The target is a GyrI-like small molecule binding domain-containing protein from Pseudomonadota.

Target sequence: MKKHWLPFLLAFVLPLILTYWWWGGFNKASFEIAQRGPYHYAYMTQKGDYSKLPDKQQEVLGRLRQQGVAVGTPITLLLNDARTTPKRDWVAQTGYLVDAHARVSEPLAIGDVPARLALVVKVKAQLLLAPGKAYSALMDYLDEHHMQFRQPTVELYQNGVLTVEMNL

Starting minibinder: SEEEVAEEIRFTELRHYRRLIELFIELEIRIRRVRRRAARGGRRERREARREEREARREFNIDVAIQIIEAIIEIIEILAAA

Modelled complex:
Amino acid sequence: MKKHWLPFLLAFVLPLILTYWWWGGFNKASFEIAQRGPYHYAYMTQKGDYSKLPDKQQEVLGRLRQQGVAVGTPITLLLNDARTTPKRDWVAQTGYLVDAHARVSEPLAIGDVPARLALVVKVKAQLLLAPGKAYSALMDYLDEHHMQFRQPTVELYQNGVLTVEMNL
Amino acid sequence: SEEEVAEEIRFTELRHYRRLIELFIELEIRIRRVRRRAARGGRRERREARREEREARREFNIDVAIQIIEAIIEIIEILAAA
């Protein structure tokens, strides 16, 4: 007589694996060193931990719509050197790409990232999986090439693709 | 309201995404500090650093898993209320 847990395991585990696959869990991050930018964006600044960045980004969206400014791709910049900065003093900018001639009023500000050479990491994955895949791949690349992780980094997320750019 | 539910789910995902970014940054800081300390030590210090690095990565993996589970629970609650 055969005591078998295999059908039970398959019925439980297989849906989890298929969901993971559908969310892009087996997708690999891609790398390139490329000229990126320029980016012209409207933003607000968040100080402290990053938990309020989504709220801040949504506030930027609402204010841009109130001012009649066309809204592009969401963009976030993580500006501090986390190695030497306490979390309470972390600084990030979050908002949206806007037209080069766009004008905004306070509390919104306009920022520019110049065209520059960057290490670019891209991964197509669901938001809950994307940061693990992108930043793990980035850290492995930096270790292999004896480079240090540096901020600021630029994050763009569009059409299921997370793009992380680290200045070189 | 279908659009409202989808937007609430996306907002939830972005909140957890930001926490995941913080966890990655914190891990990188810990790993770099451990490696710097080991570079200034002897064989015993390097062995202890490798063990500490493994522990840091294990703790990180657990924290990431918890964040993902919490996000899924919140999304399910949003769907159940709709």

Every structure and binding outcome here is a computational prediction, not a laboratory measurement.

The first candidate, F11T/I21S, is predicted to bind more weakly than the starting design, which remains the parent. In the binder's first helix, F11 rests against target P54, D55 and Q58, and I21 against target Y135. With both made small and polar, the binder cannot be placed reliably. Lost hydrophobic surface is a likely cause, though neither replacement is tested alone.

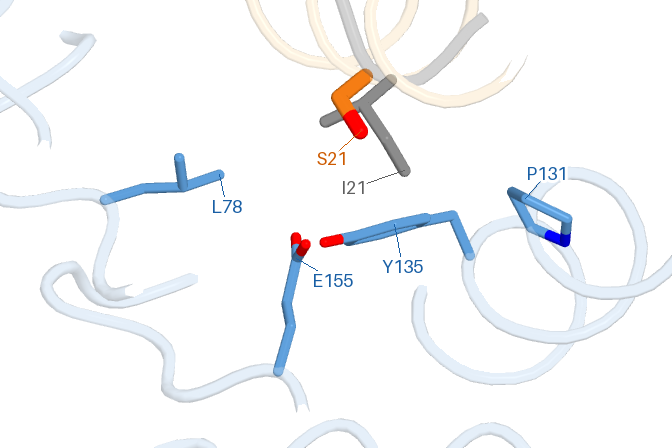
I21S beside target L78, P131, Y135 and E155, with the old side chain gray, the new one orange and target residues blue. These views use one predicted model apiece and draw its polar contacts as dashes; the text goes by what most predictions agree on, which may be fewer bonds.

R15K/R32Q is predicted to improve binding and becomes the parent. Binder position 15 only grazes the target before and after. R32 sits close to another positive charge, target R83, whereas the neutral Q32 lies against target Q148. Relief from repulsion may explain the pair's gain, despite the loss of a hydrogen bond from binder E22 to the backbone of target S51.

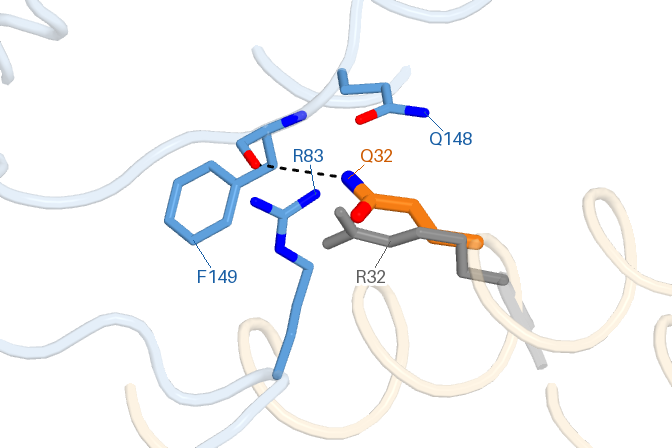
R32Q near target R83, Q148 and F149.

E26Y is strongly disfavored by the calculation and is dropped. It removes a salt bridge to target K87, and no dependable model of the complex emerges. That leaves open whether the trouble is the missing charge or the bulky ring.

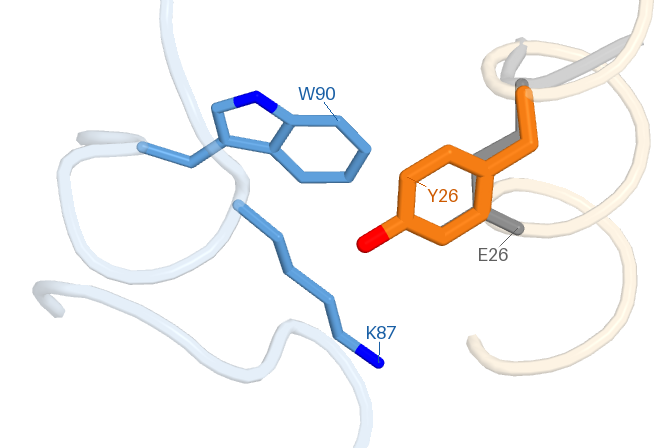
E26Y with target K87 and W90.

R18Y/E22Q is expected to enhance affinity, and both replacements carry forward. Binder Y18 gives up arginine's salt bridge to target E155 but still meets L53 and P54 and hydrogen bonds to T76. Binder Q22 keeps a hydrogen bond to the backbone of target Y50, shedding both a repulsion from D49 and a salt bridge to K87. A ring may suit the partly nonpolar surroundings of position 18, but this pair cannot apportion the credit.

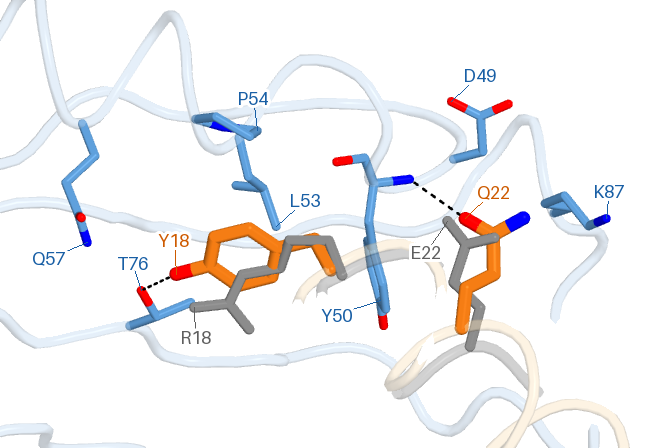
R18Y/E22Q among target D49, Y50, L53, P54, T76 and K87.

Q22E, a reversal, leaves predicted binding about the same, so the parent keeps Q22. Glutamate again sits near the negative target D49, yet makes the same backbone hydrogen bond to Y50. Charge seems to matter little here, which points to R18Y as the source of the previous gain.

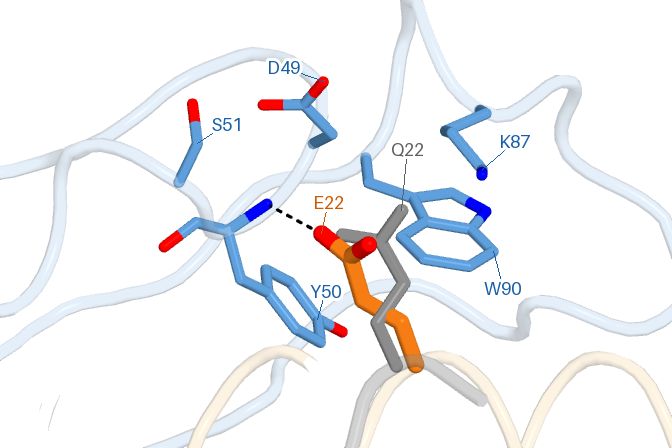
Q22E beside target D49, Y50, K87 and W90.

With Q22Y, the binder is predicted to bind far more weakly, and the parent stands. Glutamine fits against target D49, Y50 and W90, while the tyrosine version has no trustworthy placement. A site that accepts both glutamine and glutamate may simply lack room for a ring.

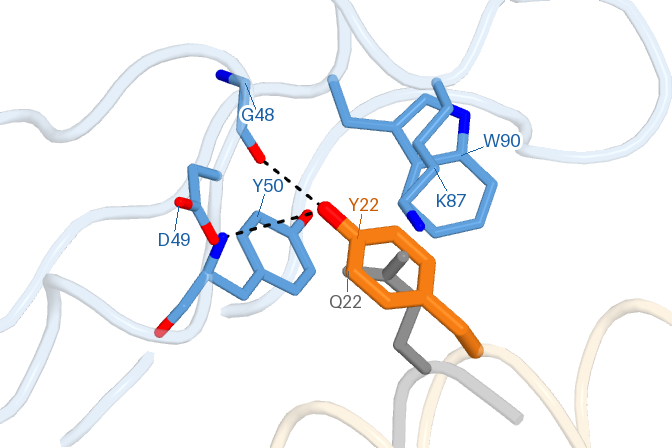
Q22Y with target G48, D49, Y50, K87 and W90.

Y17F/I21M is predicted to destabilize the complex greatly and is set aside. Binder F17 retains contact with target L127, P131 and L162 but lacks the hydroxyl that hydrogen bonds to E155. Binder M21 stays on target Y50 and Y135, trading P131 for L78. Covering a carboxylate while removing its partner can be costly, so the missing hydroxyl is a plausible culprit, although methionine may contribute.

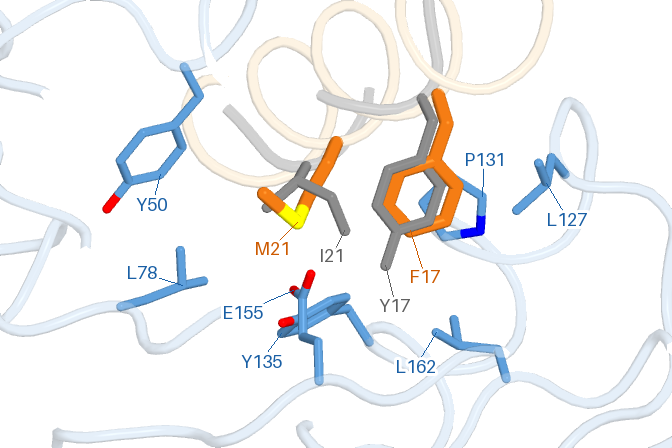
Y17F/I21M among target Y50, L78, L127, Y135 and E155.

E26W/E28Y is expected to reduce affinity, and neither replacement is kept. Binder W26 leans on target K87 where glutamate made a salt bridge. Binder Y28 gains a hydrogen bond to the backbone of target F149 but loses touch with M139. The result echoes E26Y, suggesting that aromatics suit position 26 poorly, though the effects are not separated.

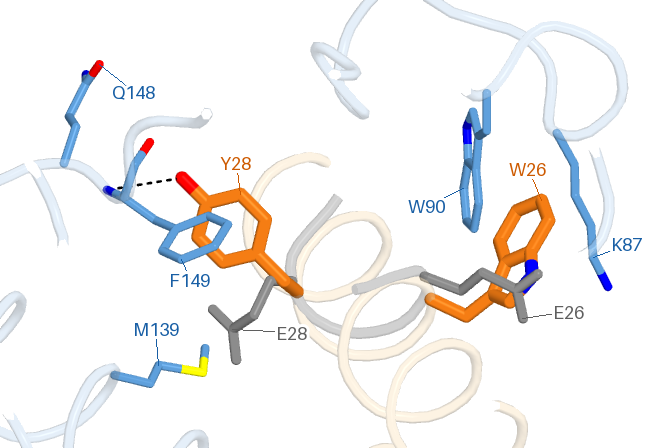
E26W/E28Y near target K87, W90, M139 and F149.

A71F, in the binder's second helix, is predicted to impair binding, so alanine stays. Both side chains touch target L128, and the larger one finds no additional partner. Elsewhere, binder Q32 loses a contact with target R83, but the contacts offer no clear explanation.

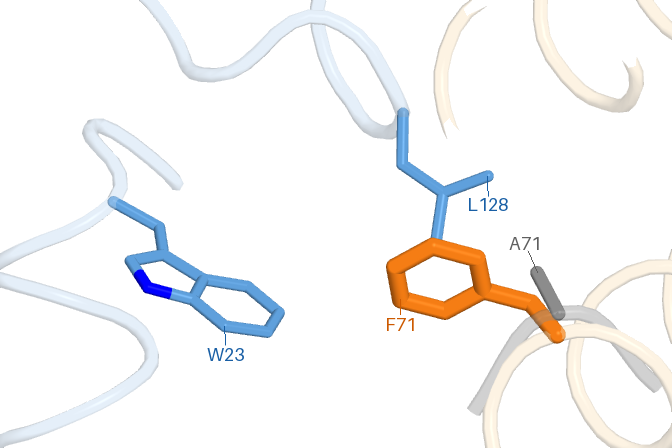
A71F beside target W23 and L128.

The R10Y candidate is predicted to bind more tightly and takes over as parent. Arginine only skims target Q57 and P74, whereas tyrosine hydrogen bonds to Q57 and lies against L127. Nearby, binder E7 picks up target L61 and a salt bridge to R65, and binder F11 shifts from target P54 and D55 to Q57. Putting both ring and hydroxyl to use appears to seat this end of the helix better.

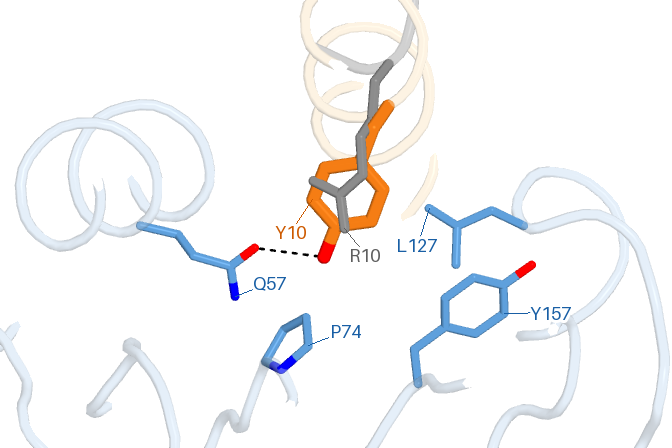
R10Y with target Q57, P74, L127 and Y157.

Y17I is disfavored by the calculation and goes no further. Isoleucine still touches target L127 and P131, but it no longer reaches L162 or hydrogen bonds to E155. Binder L20 also comes away from target L128 and P131. Together with the Y17F candidate, this suggests that hydrophobicity alone is not enough at position 17.

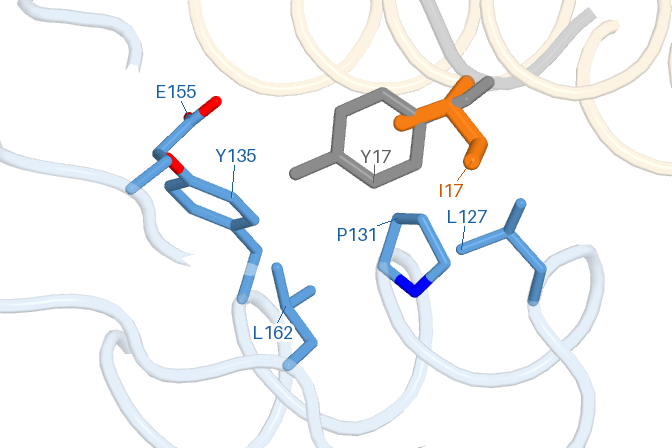
Y17I among target L127, P131, Y135, E155 and L162.

E7R/Q32Y is predicted to destabilize the complex, leaving the parent in place. At binder position 7, a salt bridge to target R65 becomes a meeting of two positive charges, and contact with L61 disappears. Position 32 merely brushes target R83 either way, so the charge reversal is the likelier cause.

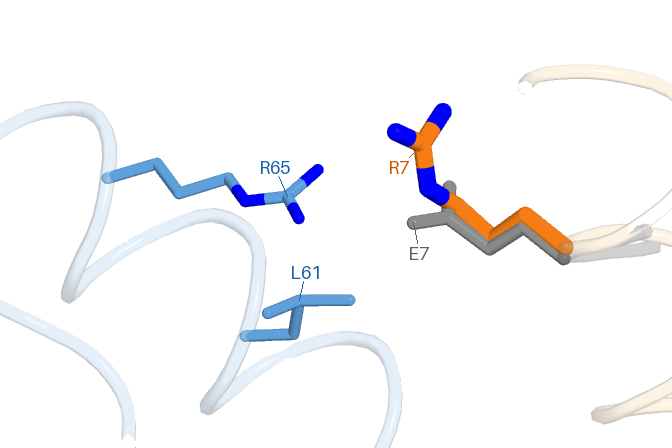
E7R near target L61 and R65.

Y18L/I25Y is expected to reduce affinity sharply and is discarded. In the parent, Y18 touches target Y50, L53, P54 and T76 and hydrogen bonds to T76 and E155; leucine keeps only L53 and P54. Binder Y25 adds target Y50, L78 and Y135 to isoleucine's A82 and W90. Those extra contacts may reflect crowding, or may fail to make up for the ring lost at position 18.

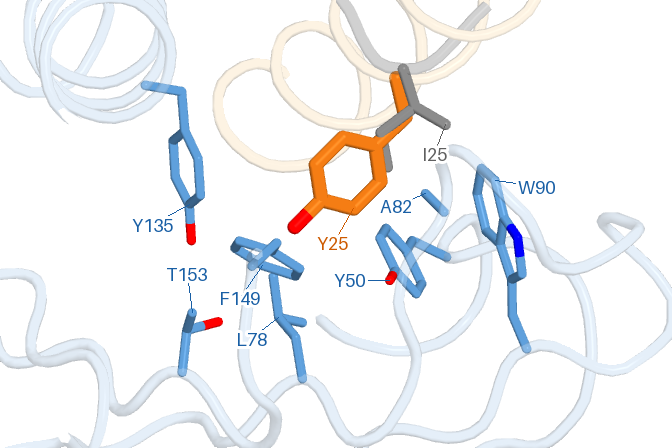
I25Y among target Y50, L78, A82, W90 and Y135.

E7L/I21M makes little difference to predicted affinity and is not adopted. Binder L7 keeps target L61 but loses the salt bridge to R65, which binder E3 takes up, perhaps in compensation. Binder M21 again meets target Y50, L78 and Y135. Methionine's apparent acceptability here strengthens the suspicion that Y17F drove the large loss in Y17F/I21M.

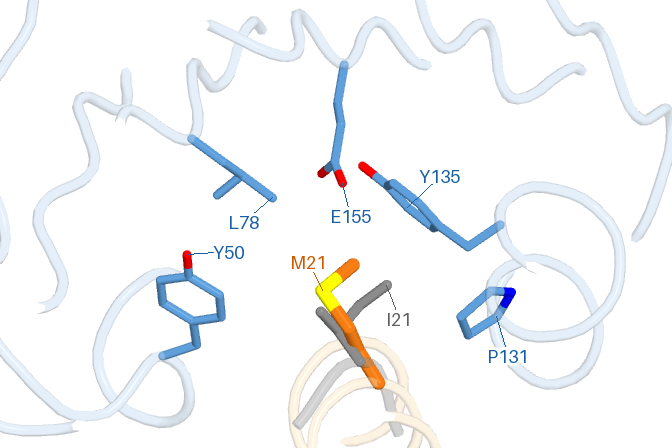
I21M beside target Y50, L78, P131 and Y135.

L20I/Q22E is favored by the calculation, and the pair enters the parent. Binder I20 holds on to target P131 but lets go of L128. Binder E22 preserves the backbone hydrogen bond to target Y50 while bringing its charge near D49. These contacts do not explain the gain. Q22E was neutral in an earlier parent, which hints at L20I without isolating it.

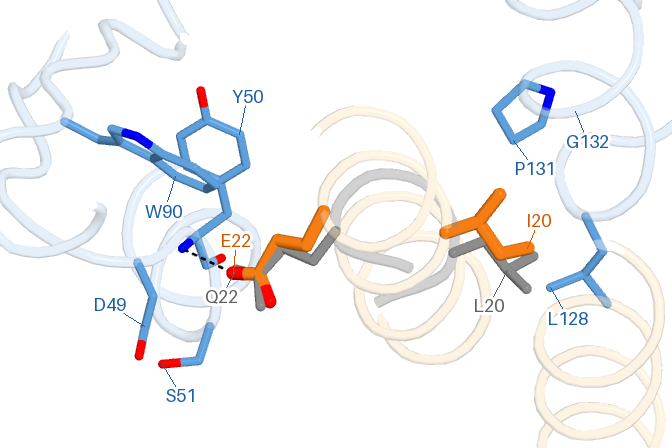
L20I/Q22E with target D49, Y50, W90, L128 and P131.

For Y18F/E26K, predicted binding is essentially unchanged, and the parent is retained. Binder F18 covers the same target Y50, L53, P54 and T76 without the hydrogen bond, suggesting that the ring matters more than the hydroxyl. Binder K26 finds no lasting partner, but E22 now pairs with target K87. The salt bridge from position 26 thus looks replaceable, and bulk may better explain the earlier results with aromatics there.

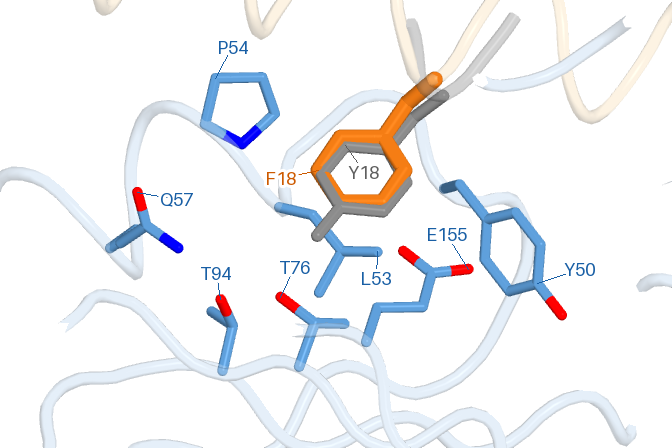
Y18F among target Y50, L53, P54, T76 and E155.

H16Y/I21L is predicted to stabilize the complex, and both replacements are kept. Binder position 16 hardly reaches target L128 with either side chain, while L21 stays on target Y50 and Y135 and leaves P131. Binder K15, I20 and E22 gain contacts with target P54, L128 and K87, respectively, the last a salt bridge. The helix may settle more snugly, though neither replacement can be credited alone.

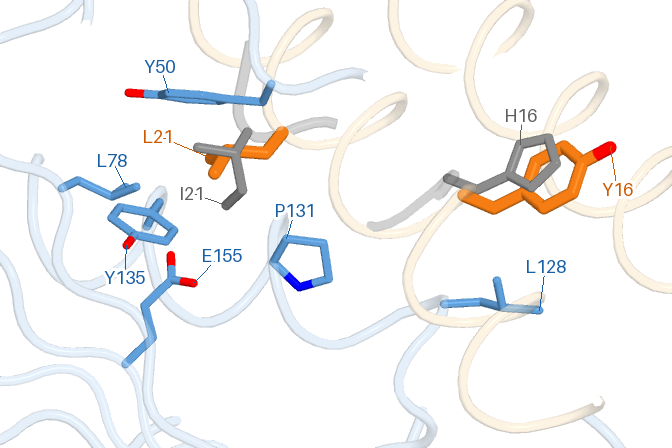
H16Y/I21L near target Y50, L128, P131 and Y135.

That candidate is the best overall, and it is predicted to bind far more tightly than the start. It carries R10Y/R15K/H16Y/R18Y/L20I/I21L/R32Q, with position 22 back at its original glutamate.

Final minibinder: SEEEVAEEIYFTELKYYYRILELFIELEIRIQRVRRRAARGGRRERREARREEREARREFNIDVAIQIIEAIIEIIEILAAA

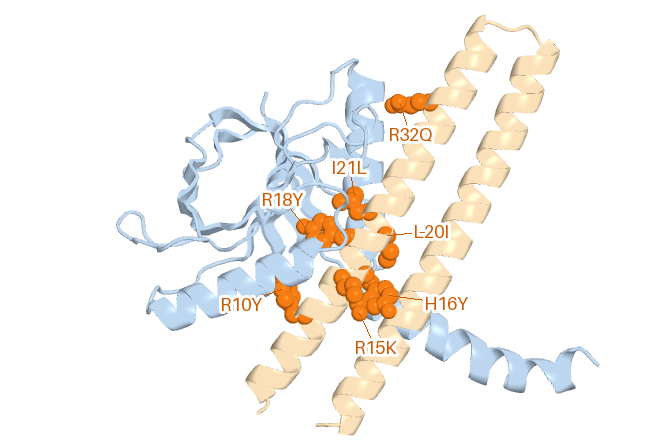
The whole final complex, with the target pale blue, the binder pale orange and side chains that differ from the start as orange spheres.

Against this target, the predictions favor a binder whose first helix carries the interface, with aromatic residues at positions 10, 17 and 18. Tyrosine at 10 reaches target Q57 and L127, and tyrosine at 17 combines nonpolar packing with a hydrogen bond to target E155. Position 18 appears mainly to need a ring against target Y50, L53 and P54. Medium-sized hydrophobic side chains suit positions 20, 21 and 25, facing target P131, Y135 and W90, respectively, and the favored designs all retain F11.

Among the polar positions, the calculations favor glutamate or glutamine at 22 for the backbone of target Y50, acidic partners within reach of target R65 and K87, and perhaps a neutral residue at 32. They disfavor large rings at binder positions 22, 26 and 71, and the loss of tyrosine at 17. Paired replacements also argue, less firmly, against a positive charge at 7, a ring at 25, and small polar residues at 11 and 21.